# Reshaping a minibinder for an enolase C-terminal domain-like protein

The target is an enolase C-terminal domain-like protein from Gammaproteobacteria.

Target sequence: ADDKVWVYAAGGYYYPGKDLTKLKAEMQSYLDRGYDVVKMKIGAVPLDEDIRRIEAVLEVVGDGRRLAVDANGRFDIKTAIAYAGAIKKYNLF

Starting binder: GYFVSVELVADEDGSDDGLDDDGKYRVRFTLSNENGLPAAIFTYTVPDRDDIEEDAEQLLKALAA

The two are predicted to dock like this:
Amino acid sequence: ADDKVWVYAAGGYYYPGKDLTKLKAEMQSYLDRGYDVVKMKIGAVPLDEDIRRIEAVLEVVGDGRRLAVDANGRFDIKTAIAYAGAIKKYNLF
Amino acid sequence: GYFVSVELVADEDGSDDGLDDDGKYRVRFTLSNENGLPAAIFTYTVPDRDDIEEDAEQLLKALAA
């Protein structure tokens, strides 16, 4: 068995005043600290806005294999399926 | 490939009475690749126990297909 354990920086939370520039800087700071993979929260805003957030983070990490997403909220299977379908093209971690 | 795992979770703020909301389940679906680290996590309330497995299959299909 492989003894290596992957860890990721858990971030990408929502807060007032956080725009895409701040989100990208946060993710860059995780890469600067040596994390290979970052995780971001999704699901608290409309899908089109979350897609913009995801794409902004992908600009920073350069490869979807370095990005994981965490949708935790009051939504349903329909929304979850829409998210999954919209993100599969990014080849996430 | 992806794998899906399912777990029932408690509300982090906690239901103050411990009762189900009319049989609803708060469920975490974790979709992992072969590396074992979660690629996508979906947590939401599922209204019917029988829907949990169907939801897991649909999420896996949506992400993998």
């Amino acid at each position: 068995a492989d003894d290596k354990v992957w860890v990721y920086a858990a971030g990408g939370y929502y807060y007032p005043g956080k725009d895409l520039t701040k989100l990208k800087a946060e993710m860059q700071s995780y890469l600067d600290r040596g994390y290979d993979v970052v995780k971001m929260k999704i699901g608290a805003v409309p899908l089109d806005e979350d897609i913009r957030r995801i794409e902004a983070v992908l600009e920073v990490v350069g490869d979807g294999r370095r990005l994981a997403v965490d949708a935790n909220g009051r939504f349903d299977i329909k929304t979850a399926i829409a998210y999954a379908g919209a993100i599969k093209k990014y080849n996430l971690f | 490939g992806y794998f899906v795992s399912v777990e029932l979770v408690a509300d982090e703020d906690g239901s103050d009475d411990g009762l189900d909301d009319d049989g609803k389940y708060r469920v975490r679906f974790t979709l992992s690749n072969e590396n074992g680290l979660p690629a996508a996590i979906f947590t939401y309330t599922v209204p019917d126990r029988d829907d949990i497995e169907e939801d897991a299959e649909q999420l896996l299909k949506a992400l993998a297909a």

All structures and binding effects here are computed, not measured, and may be mistaken.

## The pairing strand and its neighbors

What does p.Ile41Asp do, given that the binder's isoleucine rests on target Asp70 and makes backbone hydrogen bonds with Val69 and Ala71? The mutant is predicted to bind more weakly, so the starting design remains the baseline. No reliable complex emerges, perhaps because the two aspartates repel.

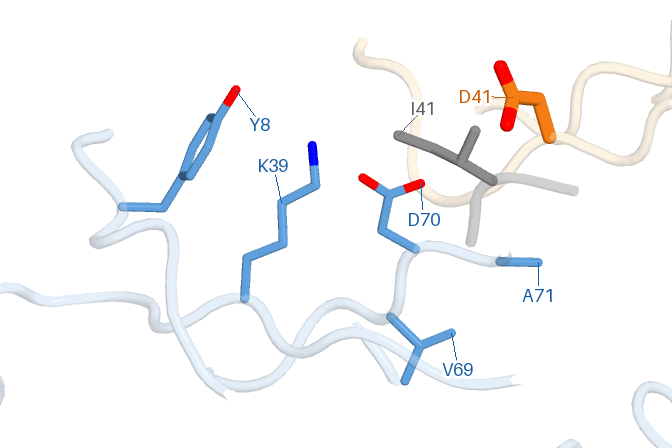
Binder p.Ile41Asp (old side chain gray, new orange) beside target Val69, Asp70 and Ala71 (blue). Each close-up shows one of several predicted models, with close polar atoms joined by dashes; the discussion ignores those that don't recur across predictions.

How about p.Ala39Met, where alanine offers only backbone pairing with target Val69? This is expected to help, and becomes the baseline. Methionine keeps the pairing and reaches target Arg65, Leu92 and Phe93, probably filling space that alanine leaves empty.

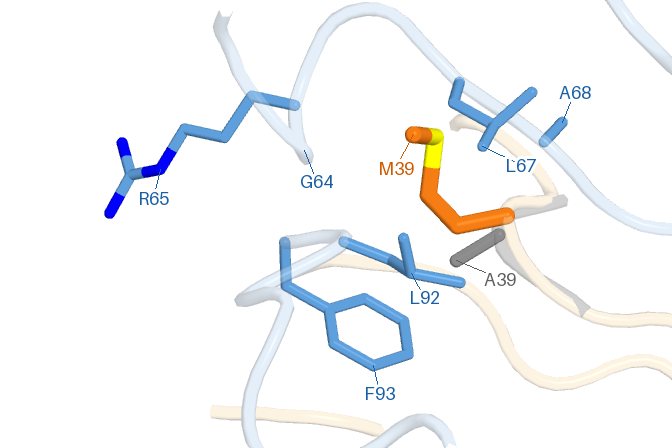
p.Ala39Met with target Arg65, Leu92 and Phe93.

Binder Pro38 touches target Tyr8, Thr43 pairs with target Ala71 and Gly73, and Leu63 meets target Ala84, Ile87 and Phe93. What follows from p.Pro38Phe/p.Thr43Leu/p.Leu63Tyr? Predicted binding is far weaker, with no dependable placement on the target. Three larger side chains may crowd the interface, but none can be singled out.

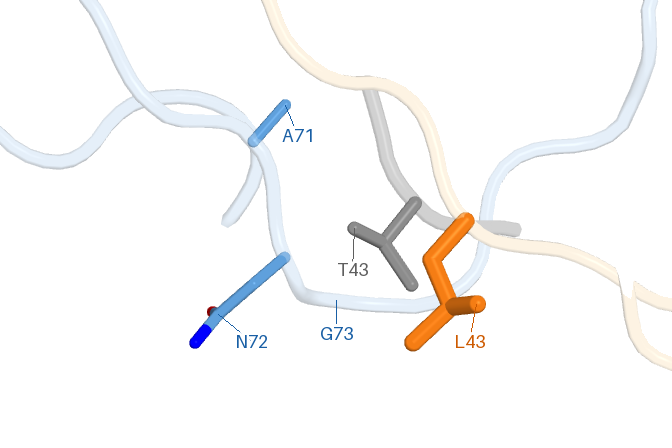
p.Thr43Leu with target Ala71, Asn72 and Gly73.

What of p.Asn35Arg/p.Ala40Val, where asparagine has no lasting contact and alanine just grazes target Val69? The mutant is predicted to bind much more tightly, and both substitutions stay. Arginine lies against target Trp6, and valine against target Val69 and Leu92. Either could contribute by burying more surface.

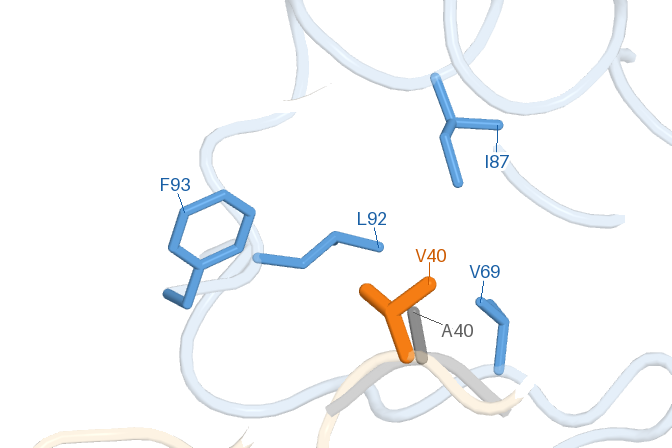
p.Ala40Val with target Val69 and Leu92.

## The helix and the loop before the strand

Binder Leu37 touches target Trp6, Tyr8 and Val37, Leu59 meets target Ala80 and Ile81, and Ala65's backbone bonds to target Lys88. How does p.Leu37Ile/p.Leu59Ile/p.Ala65Gln fare? It is expected to help and carries forward. Ile37 gives up target Val37, Ile59 trades target Ile81 for Ile77, and the backbone bond persists. A better hydrophobic fit is plausible, though the contacts hardly settle it.

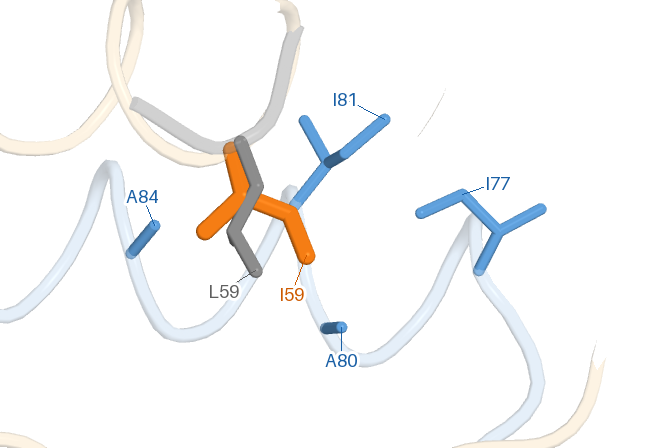
p.Leu59Ile with target Ile77, Ala80 and Ile81.

What happens with p.Ala62Asn/p.Ala64Trp/p.Gln65Trp, at positions touching target Ala84, Phe93 and Lys88, respectively? The trio is expected to hurt badly. Those contacts survive, and Asn62 adds a hydrogen bond to target Ile81's backbone, leaving the loss unexplained.

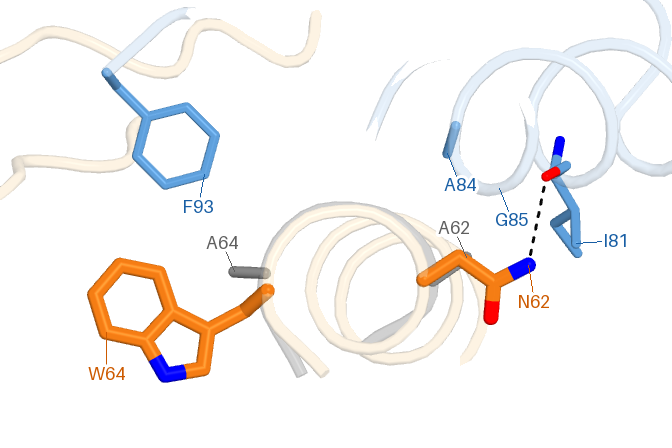
p.Ala62Asn/p.Ala64Trp with target Ile81, Ala84 and Phe93.

Binder Met39 now sits among target Val37, Arg65, Leu67 and Ala68, with Ala64 against target Phe93. What does p.Met39Leu/p.Ala64Trp do? The mutant is predicted to bind far more weakly. Both new residues touch target Phe93, but leucine loses methionine's packing partners. Its shorter, branched shape may be responsible, although tryptophan is again a suspect.

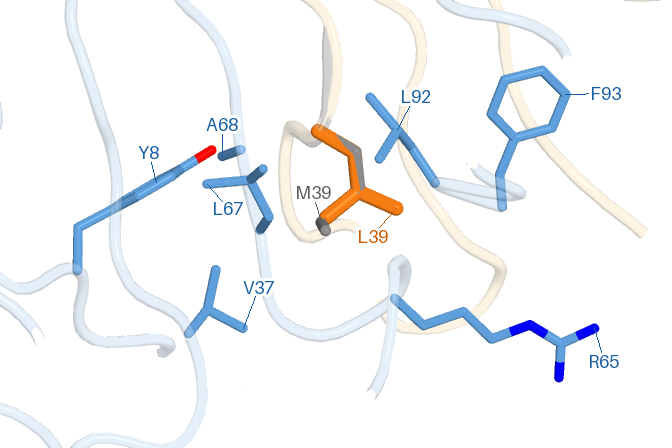
p.Met39Leu with target Val37, Arg65, Leu67 and Phe93.

And p.Ile37Asn/p.Pro38Val/p.Ala64Val, where the first two residues contact target Trp6 and Tyr8 and the third meets Phe93? These substitutions are expected to hurt. Val64 keeps its partner, but positions 37 and 38 only skim the target, suggesting that the loop's hold on the aromatic rings matters.

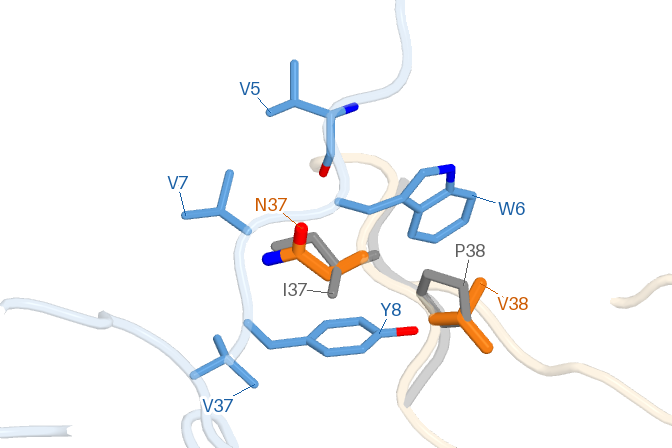
p.Ile37Asn/p.Pro38Val with target Trp6, Tyr8 and Val37.

With binder Leu31 on target Phe93, Pro38 on target Trp6 and Tyr8, and Ile41 on target Asp70, how does p.Leu31Phe/p.Pro38Val/p.Ile41Val compare? Much weaker binding is predicted. Positions 31 and 41 keep their contacts, while Val38 loses proline's and binder Thr45 stops pairing with target Phe75. Proline's rigidity may help align the strand, though it is not tested alone.

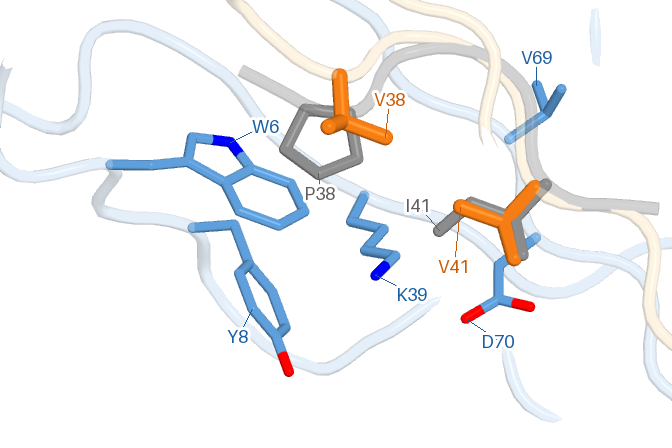
p.Pro38Val/p.Ile41Val with target Trp6, Tyr8 and Asp70.

## Along the target's helix

Binder Gly1 has no regular partner, Phe42 touches target Ala71, Ala80, Tyr83, Ala84 and Ile87, and Tyr44 covers target Phe75, Ile77 and Ala80. What comes of p.Gly1Ser/p.Phe42Ile/p.Tyr44Phe? The mutant is predicted to bind more tightly and becomes the baseline. Ser1 stays free, Ile42 retains only target Ala80 and Ala84, and Phe44 keeps tyrosine's partners. Binder Arg26 and Thr43 gain hydrogen bonds to target Asn72, so less bulk may let the strand settle better.

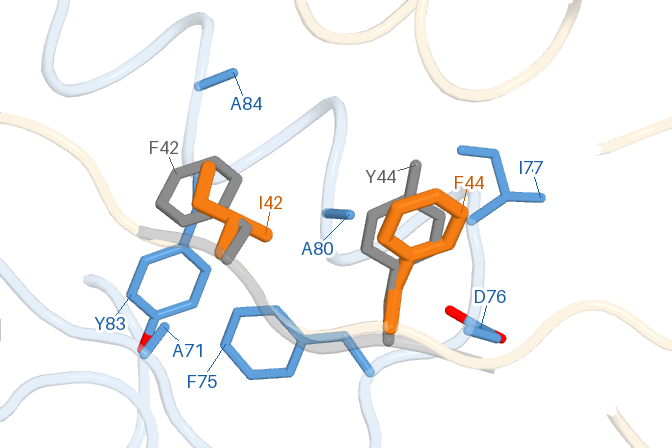
p.Phe42Ile/p.Tyr44Phe with target Phe75, Ile77, Ala80 and Ala84.

What does p.Asp13Glu/p.Glu53Gln/p.Ala64Thr do, given that the alanine touches target Phe93 and the acids lack steady contacts? Predicted binding is about the same, and the baseline stands. Threonine keeps that contact and the other two remain unengaged, probably explaining the tie.

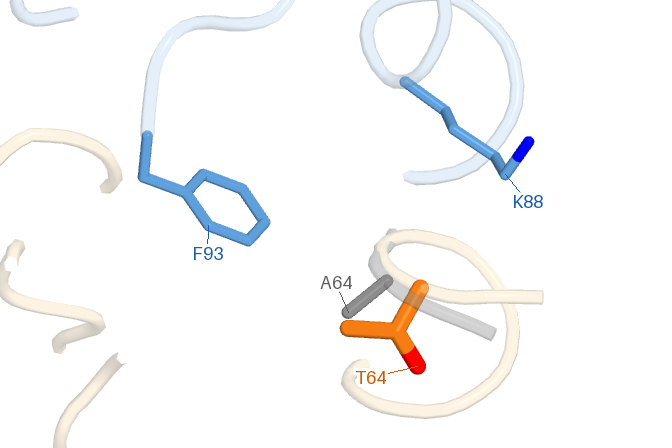
p.Ala64Thr with target Lys88 and Phe93.

How about p.Gln58Arg, where glutamine leans on target Ile81? It is expected to make little difference and is not kept. Arginine touches the same residue, presumably through a similar stretch of hydrocarbon.

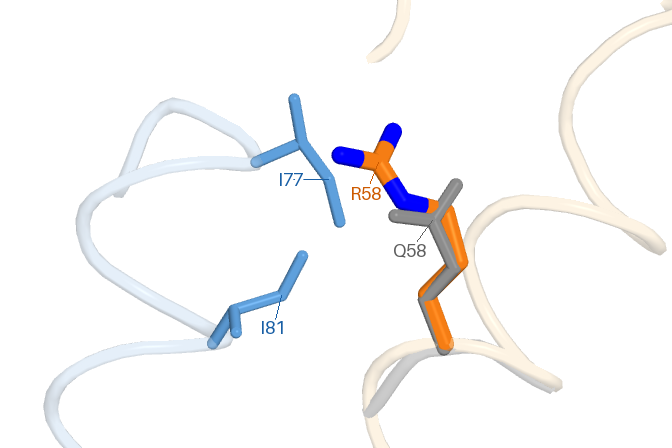
p.Gln58Arg with target Ile77 and Ile81.

Binder Pro38 holds target Tyr8, Ile42 meets target Ala80 and Ala84, and Ala64 touches target Phe93. Where does p.Pro38Val/p.Ile42Trp/p.Ala64Glu lead? It is expected to hurt greatly. Tryptophan reaches target Ala71, Phe75, Tyr83, Ala84 and Ile87, but valine makes only glancing contact, glutamate disengages, and binder Asp20 loses its salt bridge to target Arg74. These losses may outweigh the broader packing.

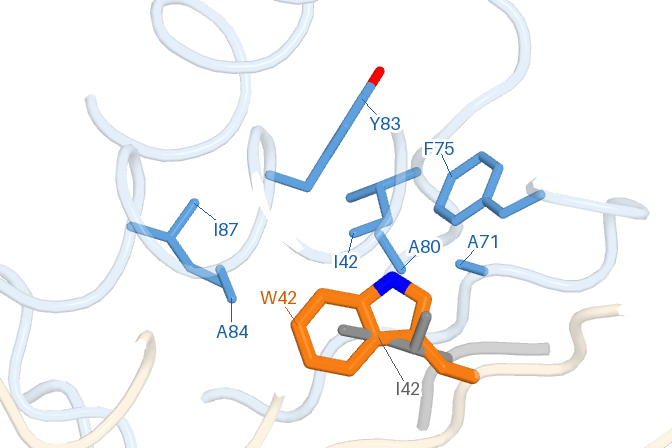
p.Ile42Trp with target Ala71, Phe75, Tyr83 and Ile87.

What about p.Glu34Asp/p.Val40Ile/p.Ala62His? The glutamate is unengaged, valine sits among target Val69, Ile87 and Leu92, and alanine faces target Ala84. Predicted binding is essentially unchanged, so the baseline stays. Ile40 adds target Phe93 and His62 adds target Ile81, perhaps offset by packing lost at binder Ile42 and Leu63.

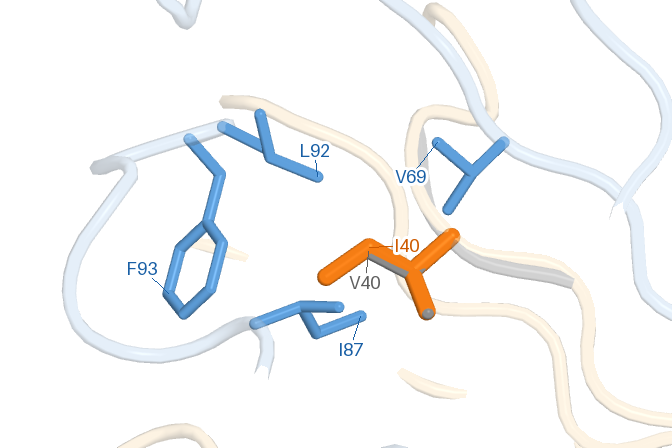
p.Val40Ile with target Val69, Ile87, Leu92 and Phe93.

## The strand's ends and the interface rim

Binder Asp22 brushes target Arg74, Arg26 hydrogen-bonds to target Asn72 and Gly73, and Met39 nestles by target Arg65, Leu67 and Ala68. How does p.Asp22Gln/p.Arg26Phe/p.Met39Tyr fare? The mutant is predicted to bind much more weakly. Gln22 disengages, Phe26 rests on target Arg74, and Tyr39 bonds to target Arg65's backbone but loses Ala68. Arginine's missing hydrogen bonds or tyrosine's rigid ring could be the cost.

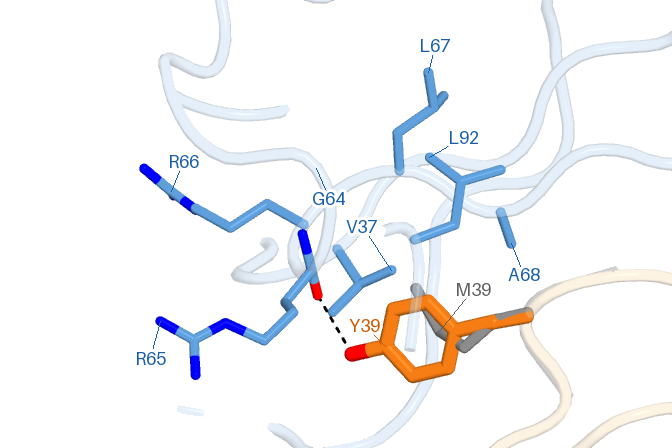
p.Met39Tyr with target Arg65, Leu67 and Ala68.

Binder Tyr2 touches target Phe93, Val40 meets target Val69, Ile87 and Leu92, and Thr45 bonds to target Phe75's backbone. What does p.Tyr2Leu/p.Val40Tyr/p.Thr45Gln bring? It is expected to hurt severely. All three keep their packing partners, but Gln45 lacks threonine's side-chain hydrogen bond. Tyrosine may also be too large for valine's niche.

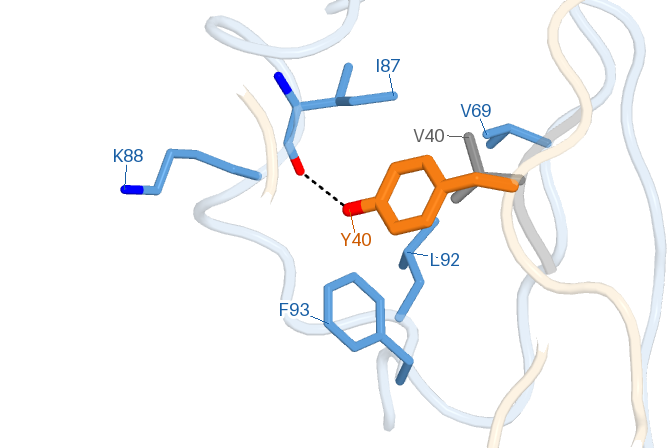
p.Val40Tyr with target Val69, Ile87 and Leu92.

And p.Leu31Arg/p.Gln58Glu/p.Ile59Lys, where leucine touches target Phe93, glutamine target Ile81, and isoleucine target Ile77 and Ala80? The prediction is far weaker binding. Arg31 adds a bond to target Leu92's backbone, but Glu58 lets go and Lys59 shifts to target Ile81. Charges probably suit this oily surface poorly, since burying them means shedding water.

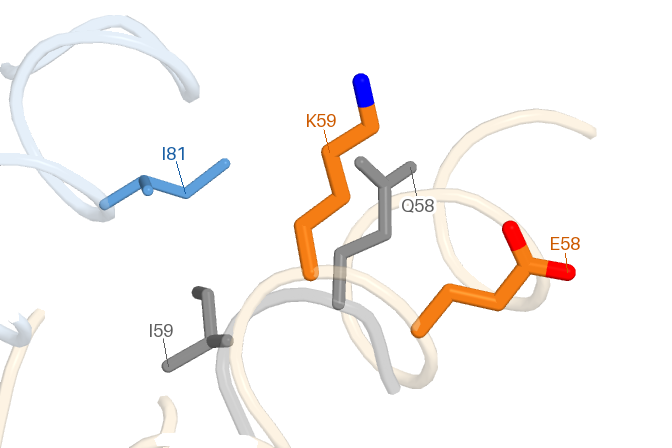
p.Gln58Glu/p.Ile59Lys with target Ile81, the old binder overlaid on the new pose.

What does p.Ala64Pro do where the binder's helix ends against target Phe93? It is expected to hurt. Proline keeps that contact and adds target Lys88, so the cost may lie in the helix, where proline cannot donate a backbone hydrogen bond.

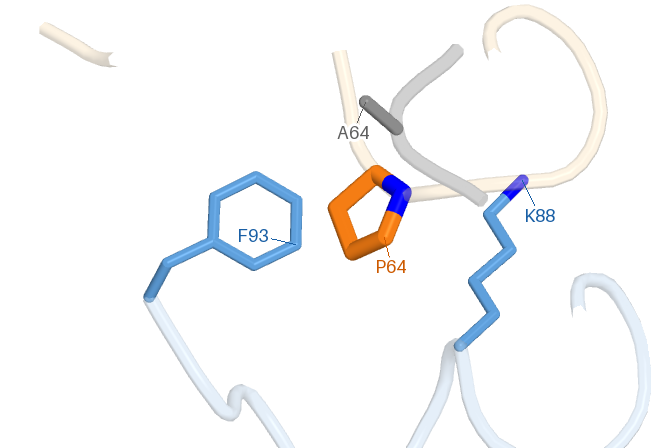
p.Ala64Pro with target Lys88 and Phe93.

Binder Asp20 forms a salt bridge with target Arg74, Glu34 is free, and Thr45 contacts target Arg74 and Phe75. What follows from p.Asp20Gly/p.Glu34Lys/p.Thr45Ser? Predicted binding holds roughly level, and the baseline is retained. Of those contacts, only backbone pairing with target Phe75 survives, suggesting that the side-chain interactions here are dispensable.

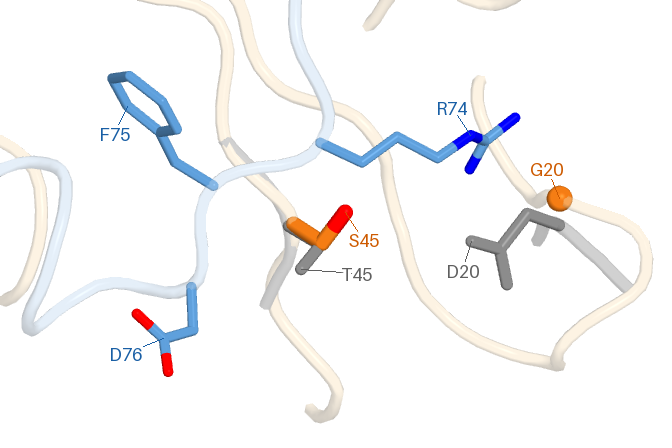
p.Asp20Gly/p.Thr45Ser with target Arg74 and Phe75.

## The whole interface

The best design is the one completed by p.Gly1Ser/p.Phe42Ile/p.Tyr44Phe, and it is predicted to bind far more tightly than the start.

Final binder: SYFVSVELVADEDGSDDGLDDDGKYRVRFTLSNERGIPMVIITFTVPDRDDIEEDAEQILKALAQ

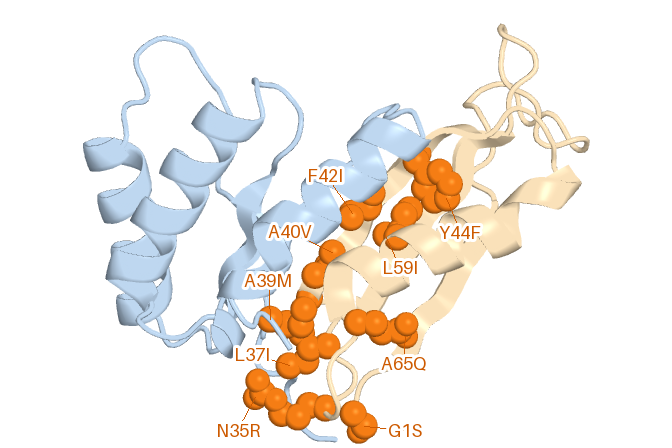
The final complex, with the target pale blue, the binder pale orange and side chains changed from the start as orange spheres.

The predictions favor a binder strand, residues 39 to 45, whose backbone pairs with target Val69, Ala71 and Phe75. Long, flexible methionine at binder position 39 has the clearest support, since it is tested alone. Combined substitutions point to valine or isoleucine at 40, and isoleucine at 42 with phenylalanine at 44. Position 41 prefers isoleucine to an acid beside target Asp70.

Around that strand, the favored binder keeps a hydrophobic residue at 37 and proline at 38 against target Tyr8, hydrogen-bonding Arg26 and Thr43 by target Asn72, and aliphatic residues at 59 and 63 against the target's helix. The predictions argue against proline at binder position 64 and, less cleanly, against large aromatics at 39, 40, 42 or 64 and a charge at 59. Extra contacts alone do not reliably tighten predicted binding.